# Antibody Fv interface with a MarR-family regulator

Target, a MarR-family transcriptional regulator from the Terrabacteria group: MDLFDQQKDIFGKVFLLANKLQIIGDAHLKEHDITIKQWFLITVISHFDDSPMITEVASMMGSSRQNVKQLANKLQDRGFVTIEKDRQDSRILRLKLTTKNEVFWSETAEKDRDFILTLFKGLSIDEITHMYSGINKVLEQIDYIEKN

Starting Fv, with heavy (HC) and light (LC) chains each numbered sequentially: VH: QVQLLESGGKLVKPGGSLRLSCAASGFTLINKLLIWIRQAPGKGLEWISYIYGVKVSLIYADSLMGRFTISRDNAKNSLYLQMNSLRTEDTAVYYCARGLFLGILPGLTGSNKSHWGQGTLVTVSS VL: DIVMTQSPLSLPVTPGEPASISCRSSQSVVDKYGINYLEWYLQKPGQSPQLLIYLASNRESGVPDRFSGSGSGTDFTLKISRVEAEDAGVYYCMQTFKEPYTFGGGTKVEIK

Here is the predicted structure of the unmutated complex.
């Protein structure tokens, strides 16, 4: 199989992986009444030093501001997130995690670790390393394409 | 900007107690790795304890066991170290720090950078 | 506890020359996926320690590329390709594999 056929196959399989990961991720999180996309939002918010703007979170997630707000509203209803107006500019909305996230993380940490380890169990260290590098390089190329 | 400011270090007699405070600014404490470390004069670094989420380190060095307790107050954005039954060998500069936190998606979201306070001196002497 | 042993204890270096610091752990600090829970810190004179390297080989943001970490399991090395005057201080390795986390005894790098 030539290299170009492999590139095309990888391109298609990224979409397949995303869909299948959503299905098994939602099943994994079902007992906590959180979807994998809501989990992703909480995870993204958790890596900011302080309460990020919705626009910052949307950019990092590769999602629209509207979709992030919809996810955040559901998480606010469940007590995981608060949506607050910026103190300096009331047109800006910021996302803040609650301590419910810390309880959630502590209850799920081992299961989440096992989930990830199981997902990659069939890969060697070299395969994981090359996959990690390859994905990062493709994401960088997409950023280049978007700006040029 | 991220800052950590320790306070409360002073001269204390052996057997005494002291509570150190660490005021954080530029970041919220929720889901951050928060640490106390000490350094005796002219000596190396010694890890004391950490808080990460609801987890608190339960394993201390033998010399510290049962005498030191780490805590935090999210409303005051502050970390604390309660030190009891102080000994002369507890004389040190005490640092609070935010440890590097990579999380599940560190390549996508970045990481919380490691930051150390300036330290506060505790002297235990007769 | 895991004992971290550094060598040398003192390392005088001429500016512009390379430096190498060794750290050995009394037991393995690598997990089954090849992740080494080893950090390197620099404490410059009169300052708080600062993180240089995490997970054995990754530079912290803002750390110059003349610093590099390597090694696995029990044997780790920090290299400085061309030492500058601002690199003077005490270097510590630390393991974060098993509580209580432990530092090495330090390596004092002096600029001649």
């Amino acid at each position: 199989m030539d290299l170009f056929d492999q590139q095309k196959d990888i391109f298609g399989k990224v979409f397949l992986l995303a869909n299948k990961l959503q299905i098994i991720g939602d099943a994994h999180l079902k007992e906590h009444d959180i979807t994998i996309k809501q989990w992703f939002l909480i995870t993204v918010i958790s890596h900011f030093d302080d309460s990020p703007m919705i626009t910052e979170v949307a950019s990092m997630m590769g999602s629209s501001r509207q979709n992030v707000k919809q996810l955040a509203n559901k998480l606010q209803d469940r007590g995981f997130v608060t949506i607050e107006k910026d103190r300096q500019d009331s047109r800006i909305l910021r996302l803040k995690l609650t301590t419910k996230n810390e309880v959630f993380w502590s209850e799920t940490a081992e299961k989440d670790r096992d989930f990830i380890l199981t997902l990659f169990k069939g890969l060697s260290i070299d395969e994981i390393t090359h996959m990690y590098s390859g994905i990062n390089k493709v994401l960088e190329q997409i950023d280049y394409i978007e700006k040029n | 900007q991220v800052q950590l400011l320790e306070s409360g270090g002073k001269l204390v007699k052996p057997g005494g107690s002291l509570r150190l405070s660490c005021a954080a600014s530029g970041f919220t404490l929720i889901n951050k790795l928060l640490i106390w470390i000490r350094q005796a004069p002219g000596k190396g670094l010694e890890w004391i304890s950490y808080i990460y989420g609801v987890k608190v380190s339960l394993i201390y060095a033998d010399s510290l066991m049962g005498r030191f307790t780490i805590s935090r107050d999210n409303a005051k954005n502050s970390l604390y170290l309660q030190m009891n039954s102080l000994r002369t060998e507890d004389t040190a500069v005490y640092y609070c720090a935010r440890g590097l936190f990579l999380g599940i998606l560190p390549g996508l979201t970045g990481s919380n950078k490691s930051h150390w306070g300036q330290g506060t001196l505790v002297t235990v002497s007769s | 506890d895991i004992v971290m042993t550094q060598s040398p204890l003192s390392l005088p270096v001429t500016p512009g020359e390379p430096a190498s610091i060794s750290c050995r752990s009394s037991q393995s600090v690598v997990d089954k996926y090849g992740i080494n829970y080893l950090e390197w810190y620099l404490q410059k004179p009169g300052q708080s320690p600062q993180l240089l390297i995490y997970l054995a080989s990754n530079r912290e943001s803002g750390v110059p590329d003349r610093f590099s970490g390597s090694g696995s399991g029990t044997d780790f090395t920090l290299k400085i390709s061309r030492v500058e005057a601002e690199d003077a201080g005490v270097y510590y390795c630390m393991q974060t594999f098993k509580e209580p986390y432990t530092f090495g005894g330090g390596t004092k790098v002096e600029i001649k």

All structures and outcomes described here came from computational prediction, and none was measured in an experiment.

## CDR-H3 and CDR-H1 against the target helices

Round 1 made the edit HC Ile104→Phe in CDR-H3, which was predicted to bind more tightly than the starting Fv. Isoleucine had rested against only the target's Trp39. Phenylalanine kept that contact, reached target Asp112 and Ile116, and made a backbone hydrogen bond to target His47. The larger ring probably filled the space between these helical residues more completely. This variant became the working design.

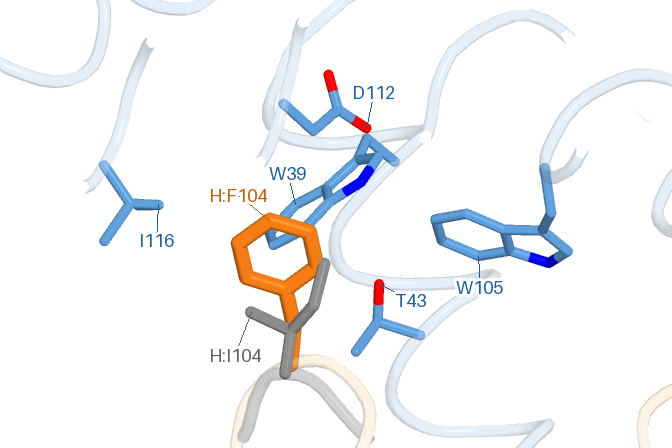
HC Ile104→Phe near target Trp39, Asp112 and Ile116, with the old side chain gray, the new one orange and target residues blue. In every panel, a dashed line is a polar contact in that particular model; a bond that most other predictions lack is treated as absent in the text.

In round 2, HC Ile30→Leu in CDR-H1 was predicted to destabilize the complex greatly, and it was dropped. Both isomers lay against target Thr98, Thr99 and Glu102, so the local contacts did not explain the loss. Isoleucine's particular shape may have mattered to the fit or to the loop's conformation.

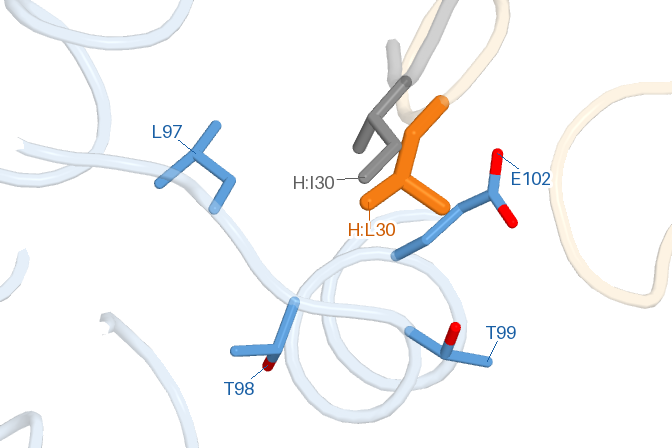
HC Ile30→Leu beside target Leu97, Thr98, Thr99 and Glu102.

HC Gly107→Thr, tried in CDR-H3 in round 3, left predicted binding essentially unchanged. Glycine had no lasting contact, and threonine only grazed target Tyr132, suggesting room for a small side chain but little to gain from it. The working design stayed as it was.

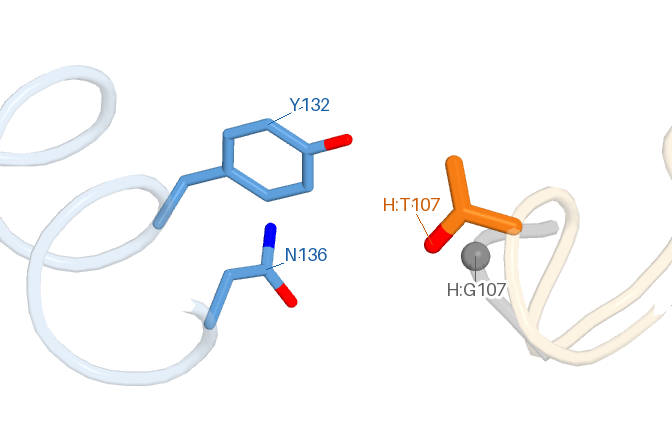
HC Gly107→Thr with target Tyr132 and Asn136.

Round 4 tested HC Leu105→Lys, and the variant was predicted to bind more weakly. Leucine had nestled against target Phe40 and Thr43 while its backbone hydrogen-bonded to His47. Lysine kept Thr43 and reached target Trp105, but gave up Phe40 and the hydrogen bond. A charged tip was probably a poor match for this largely nonpolar patch, and leucine was retained.

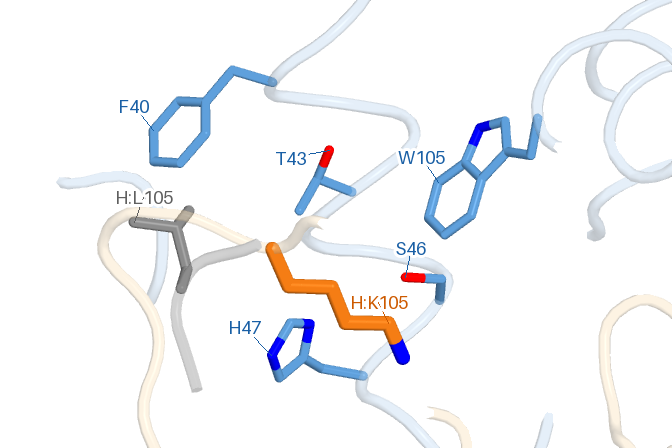
HC Leu105→Lys among target Phe40, Thr43, His47 and Trp105.

Round 5 combined HC Phe104→Pro, Leu105→Arg, Pro106→Trp and Leu108→Glu, which together were predicted to destabilize the complex severely. The variant could not be placed reliably on the target and was discarded. It had lost the side chains covering target Trp39, Phe40, Met60 and Ile116. Stripping that hydrophobic surface was a plausible cause, though no single edit could be blamed.

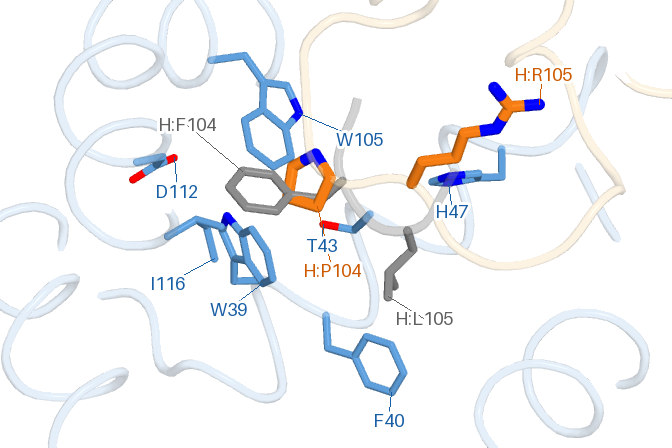
HC Phe104→Pro and Leu105→Arg with target Trp39, Phe40, Thr43 and Ile116.

## CDR-H1, CDR-L1 and their neighbors

In round 6, HC Ile30→Phe, HC Val54→Gln and LC Tyr33→Phe yielded a variant predicted to bind far more weakly, with no dependable bound arrangement. In the working design, HC Ile30 had touched target Thr98, Thr99 and Glu102, HC Val54 had met Val103, and LC Tyr33 had leaned on Arg113 and Leu117. The bulky ring at HC position 30 was a reasonable suspect, but was not tested alone. None of the edits was kept.

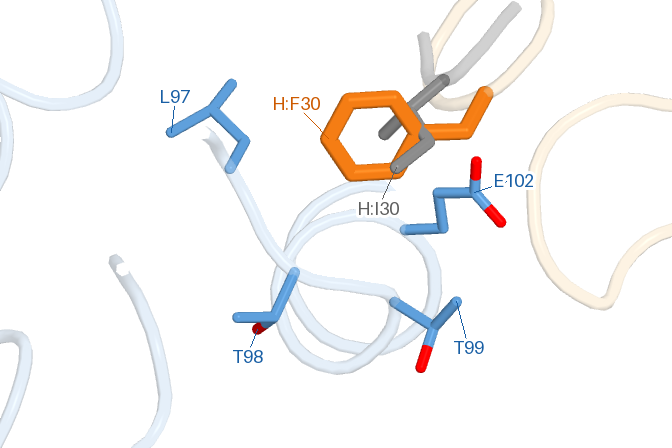
HC Ile30→Phe with target Leu97, Thr98, Thr99 and Glu102.

HC Phe27→Asp, Asn31→Tyr and Pro106→Leu, in round 7, were predicted to destabilize the complex sharply and were set aside. HC Phe27 had lain against target Asp49, HC Asn31 had touched Trp105 and made a backbone hydrogen bond to Glu102, and HC Pro106 had skimmed His47. The new binding geometry was uncertain, although placing an aspartate beside target Asp49 could have caused repulsion.

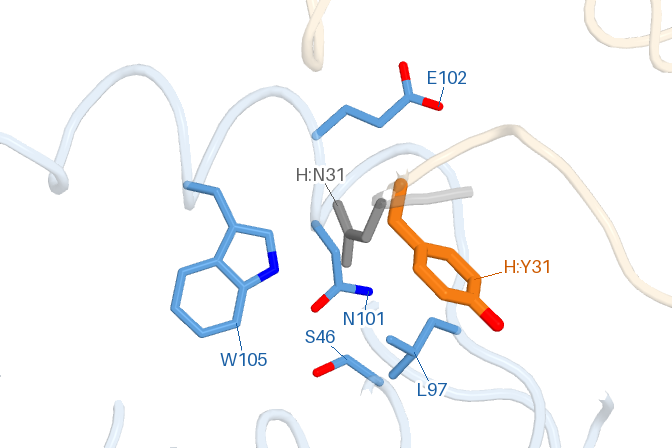
HC Asn31→Tyr near target Leu97, Glu102 and Trp105.

Round 8 introduced HC Gly26→Asn, HC Leu29→Asn and LC Asp31→Gln. The variant was predicted to bind much more weakly, lacked a trustworthy pose and was not kept. The original HC residues had only brushed target Asp49, Asp50 and Glu102, whereas LC Asp31 had formed a salt bridge with target Arg113. Besides removing that charge, the edits may have disturbed CDR-H1, since a hydrophobic residue at position 29 commonly anchors this loop.

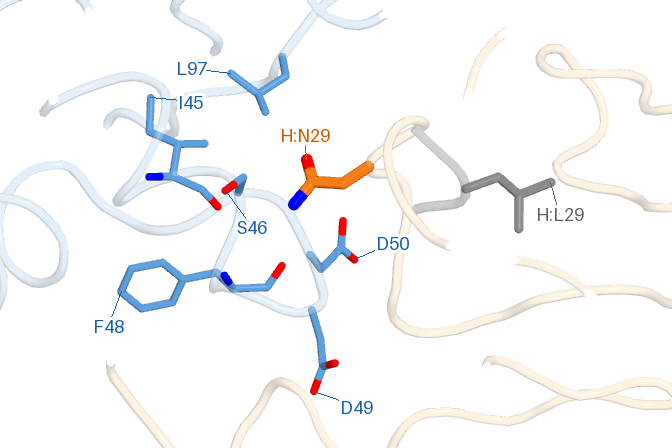
HC Leu29→Asn, with the variant laid onto the earlier design's pose, near target Phe48, Asp49, Asp50 and Leu97.

With HC Ile30→Asp alone, round 9 was predicted to destabilize the complex severely. No reliable pose replaced isoleucine's fit against target Thr98, Thr99 and Glu102. A carboxylate would offer less nonpolar surface and might repel Glu102, but leucine's earlier result suggested that shape mattered as well. Isoleucine stayed.

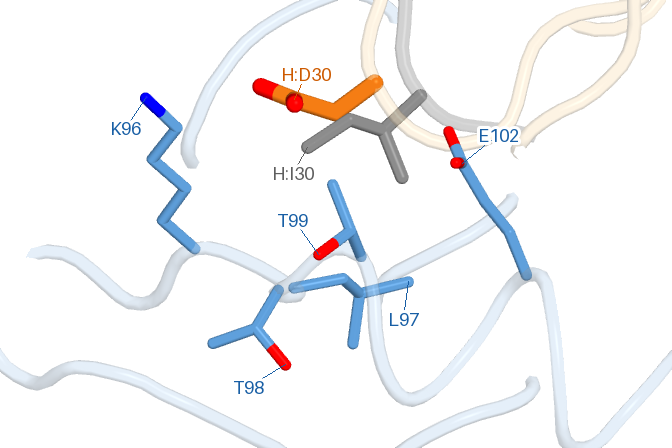
HC Ile30→Asp beside target Lys96, Thr98, Thr99 and Glu102.

Round 10 made the CDR-L1 edit LC Asp31→Pro, which was predicted to bind more weakly and was dropped. The salt bridge to target Arg113 disappeared, proline found no stable partner, and LC Tyr33 also came away from Arg113. The cost may have come from proline's backbone constraint as much as from the missing charge.

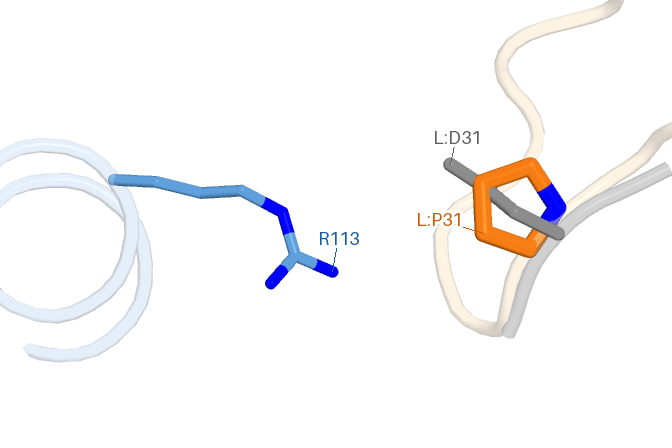
LC Asp31→Pro with target Arg113.

## The His47 region and the interface rim

Round 11 brought together HC Phe101→Asn, Gly107→Thr and Ser111→Asn in CDR-H3, and the set was predicted to stabilize the complex. HC Asn101 hydrogen-bonded to target His47, where phenylalanine had made no persistent contact. HC Thr107 again grazed target Tyr132, while HC Asn111 gave up serine's backbone hydrogen bond to His47 and its contact with Asp49. Elsewhere, LC Tyr33 gained a hydrogen bond to target Asp114. An amide is a natural partner for histidine, and HC Thr107 alone had been neutral, but the gain could not be assigned to one edit. All three entered the working design.

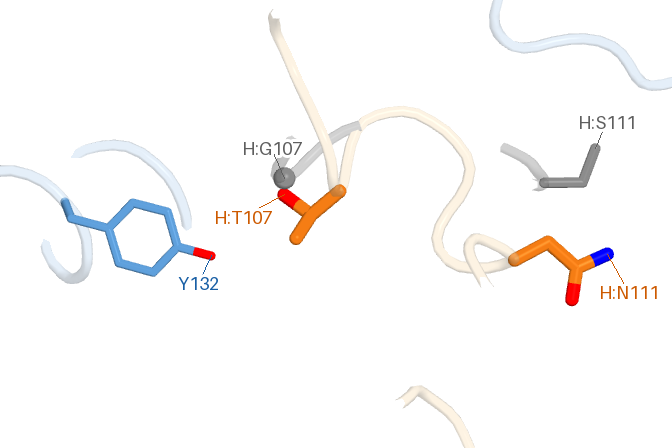
HC Ser111→Asn and Gly107→Thr, with the old binder laid onto the new pose, shown with target Tyr132.

In round 12, HC Tyr52→Phe in CDR-H2 was predicted to bind far more weakly, and no convincing pose emerged. Tyrosine had made no consistent target contact in the working design, so the contacts offered no explanation. Its hydroxyl may have supported the antibody's own structure, and it was retained.

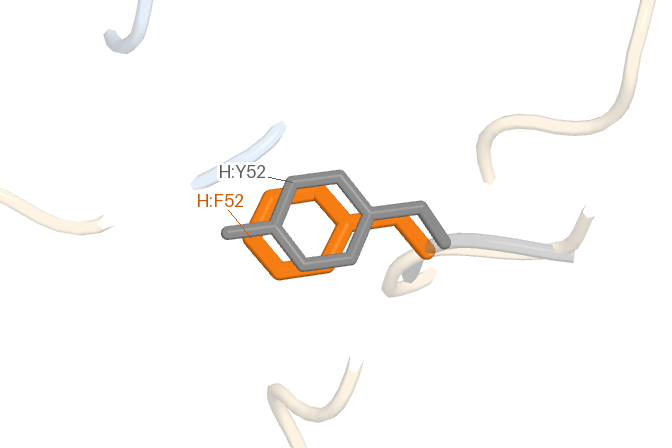
HC Tyr52→Phe, with no target residue close enough to be drawn.

HC Val54→Ile, Phe104→Ile and Pro106→Phe followed in round 13 and were predicted to destabilize the complex greatly. HC Ile54 added target Ser106 to valine's contacts with Glu102 and Val103, and HC Phe106 skimmed His47 as proline had. HC Ile104 held Trp39 and Ile116 but lost Asp112, while HC Leu105 and Leu108 stopped packing against His47. The result agreed with round 1's preference for phenylalanine at HC position 104, although the other edits may have contributed. The set was discarded.

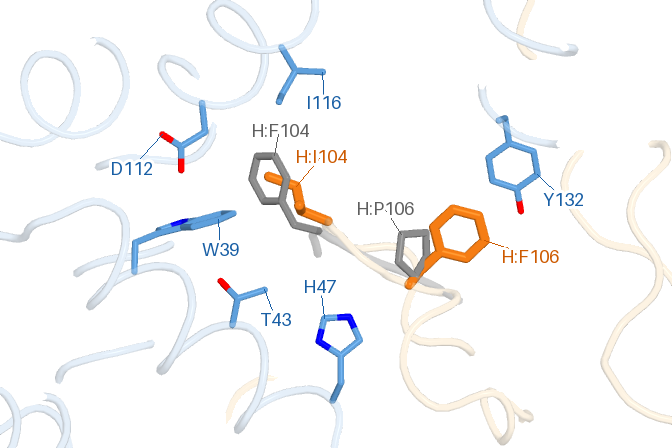
HC Phe104→Ile and Pro106→Phe near target Trp39, His47, Asp112 and Ile116.

Round 14 changed HC Leu33→Lys, HC Pro106→Arg, LC Val30→Leu and LC Ile35→Thr, giving a variant predicted to bind more tightly. HC Arg106 only brushed target His47, and the other new residues made no lasting target contact. The effect was therefore probably indirect. HC Lys32 now lay against target Asp49 and hydrogen-bonded to its backbone, and HC Leu105 regained Thr43. The salt bridge from LC Asp31 to target Arg113 was lost, suggesting that it was dispensable. All four edits joined the working design.

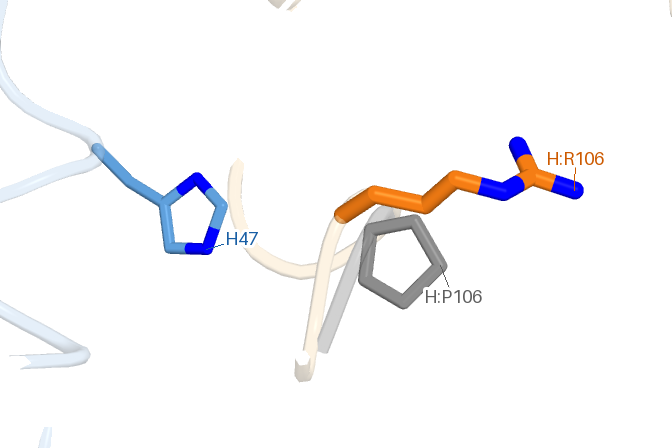
HC Pro106→Arg beside target His47.

## The Phe40 patch and the Asp49 loop

In round 15, HC Ile30→Val, Phe104→Asn, Leu105→Tyr and Leu108→Asp were predicted to destabilize the complex severely, leaving the pose unresolved. The original side chains had covered the target's Thr98–Glu102 region and its surfaces around Trp39, Phe40, Val44 and Met60. As in round 5, putting polar groups into the hydrophobic tip of CDR-H3 was a likely but unisolated cause. Nothing was carried forward.

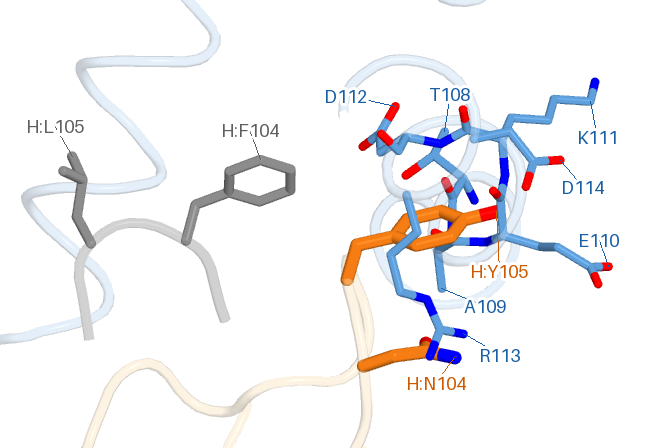
HC Phe104→Asn and Leu105→Tyr, with the variant laid onto the earlier design's pose, near target residues Thr108 through Asp114.

Round 16 tried HC Thr28→Ala, Arg106→Ser and Thr107→Tyr, a combination predicted to bind more weakly. HC Ala28 lacked threonine's backbone hydrogen bond to target Asp49 and merely grazed Asp50. HC Ser106 made no stable contact, HC Tyr107 brushed Phe40, and HC Asn101 let go of His47. The lost hydrogen bonds may have outweighed the packing gained elsewhere in CDR-H3. The working design was unchanged.

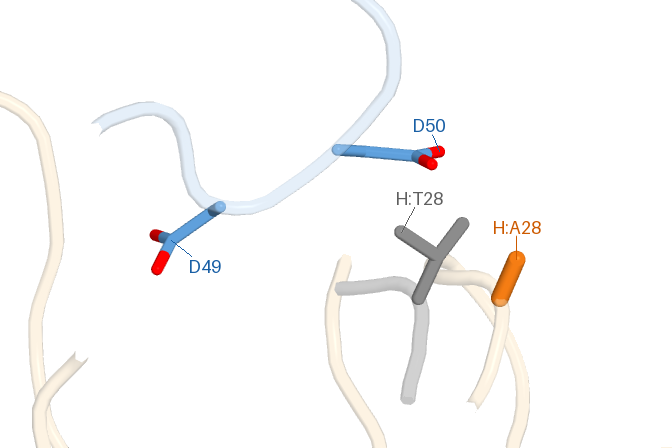
HC Thr28→Ala beside target Asp49 and Asp50.

HC Leu105→Glu, in round 17, was predicted to bind far more weakly and was not adopted. Glutamate touched target Trp105 but abandoned Phe40, Thr43 and the backbone hydrogen bond to His47. HC Lys32 and Asn101 also lost their hydrogen bonds to the target. Since either charge at this position had lowered predicted binding, the patch appeared to need a nonpolar side chain.

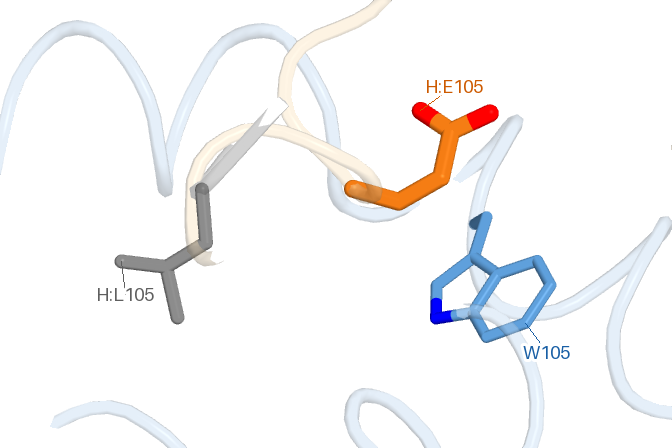
HC Leu105→Glu, with the old binder laid onto the new pose, shown with target Trp105.

## The resulting interface

The best design overall was the working design from round 14, predicted with a confident interface and expected to bind far more tightly than the starting Fv. It carried HC Leu33→Lys, Phe101→Asn, Ile104→Phe, Pro106→Arg, Gly107→Thr and Ser111→Asn, plus LC Val30→Leu and Ile35→Thr.

Its sequence was: VH: QVQLLESGGKLVKPGGSLRLSCAASGFTLINKKLIWIRQAPGKGLEWISYIYGVKVSLIYADSLMGRFTISRDNAKNSLYLQMNSLRTEDTAVYYCARGLNLGFLRTLTGNNKSHWGQGTLVTVSS VL: DIVMTQSPLSLPVTPGEPASISCRSSQSVLDKYGTNYLEWYLQKPGQSPQLLIYLASNRESGVPDRFSGSGSGTDFTLKISRVEAEDAGVYYCMQTFKEPYTFGGGTKVEIK

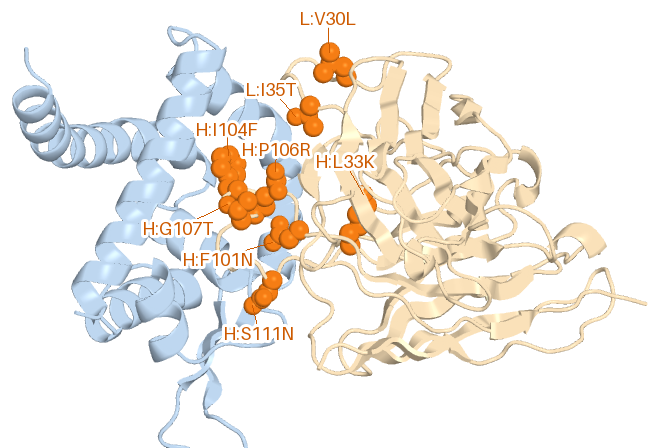
The whole final complex, with the target pale blue, the binder pale orange and side chains that differ from the start as orange spheres.

The predictions favored a hydrophobic CDR-H3 tip: an aromatic HC Phe104 against target Trp39, Asp112 and Ile116, and HC Leu105 against Phe40 and Thr43. HC Leu108 covered Val44 and Met60, though it was never edited alone. In CDR-H1, isoleucine was preferred at position 30 against target Thr98, Thr99 and Glu102.

Polar contacts surrounded these anchors. HC Asn101 hydrogen-bonded to target Ser46 and His47, and HC Thr28 and Lys32 to the Asp49 backbone. Basic side chains met the target's acids, with HC Arg98 at Asp49, HC Arg72 at Glu102, and LC Lys32 at Glu110 and Asp114, although these pairs were not tested by editing.

The predictions disfavored either charge at HC position 105, even conservative replacement of HC Ile30 or Tyr52, proline at LC position 31, and wholesale polar replacement of the CDR-H3 tip. They left more freedom at lightly engaged positions, such as HC 106 and 107, which accommodated arginine and threonine.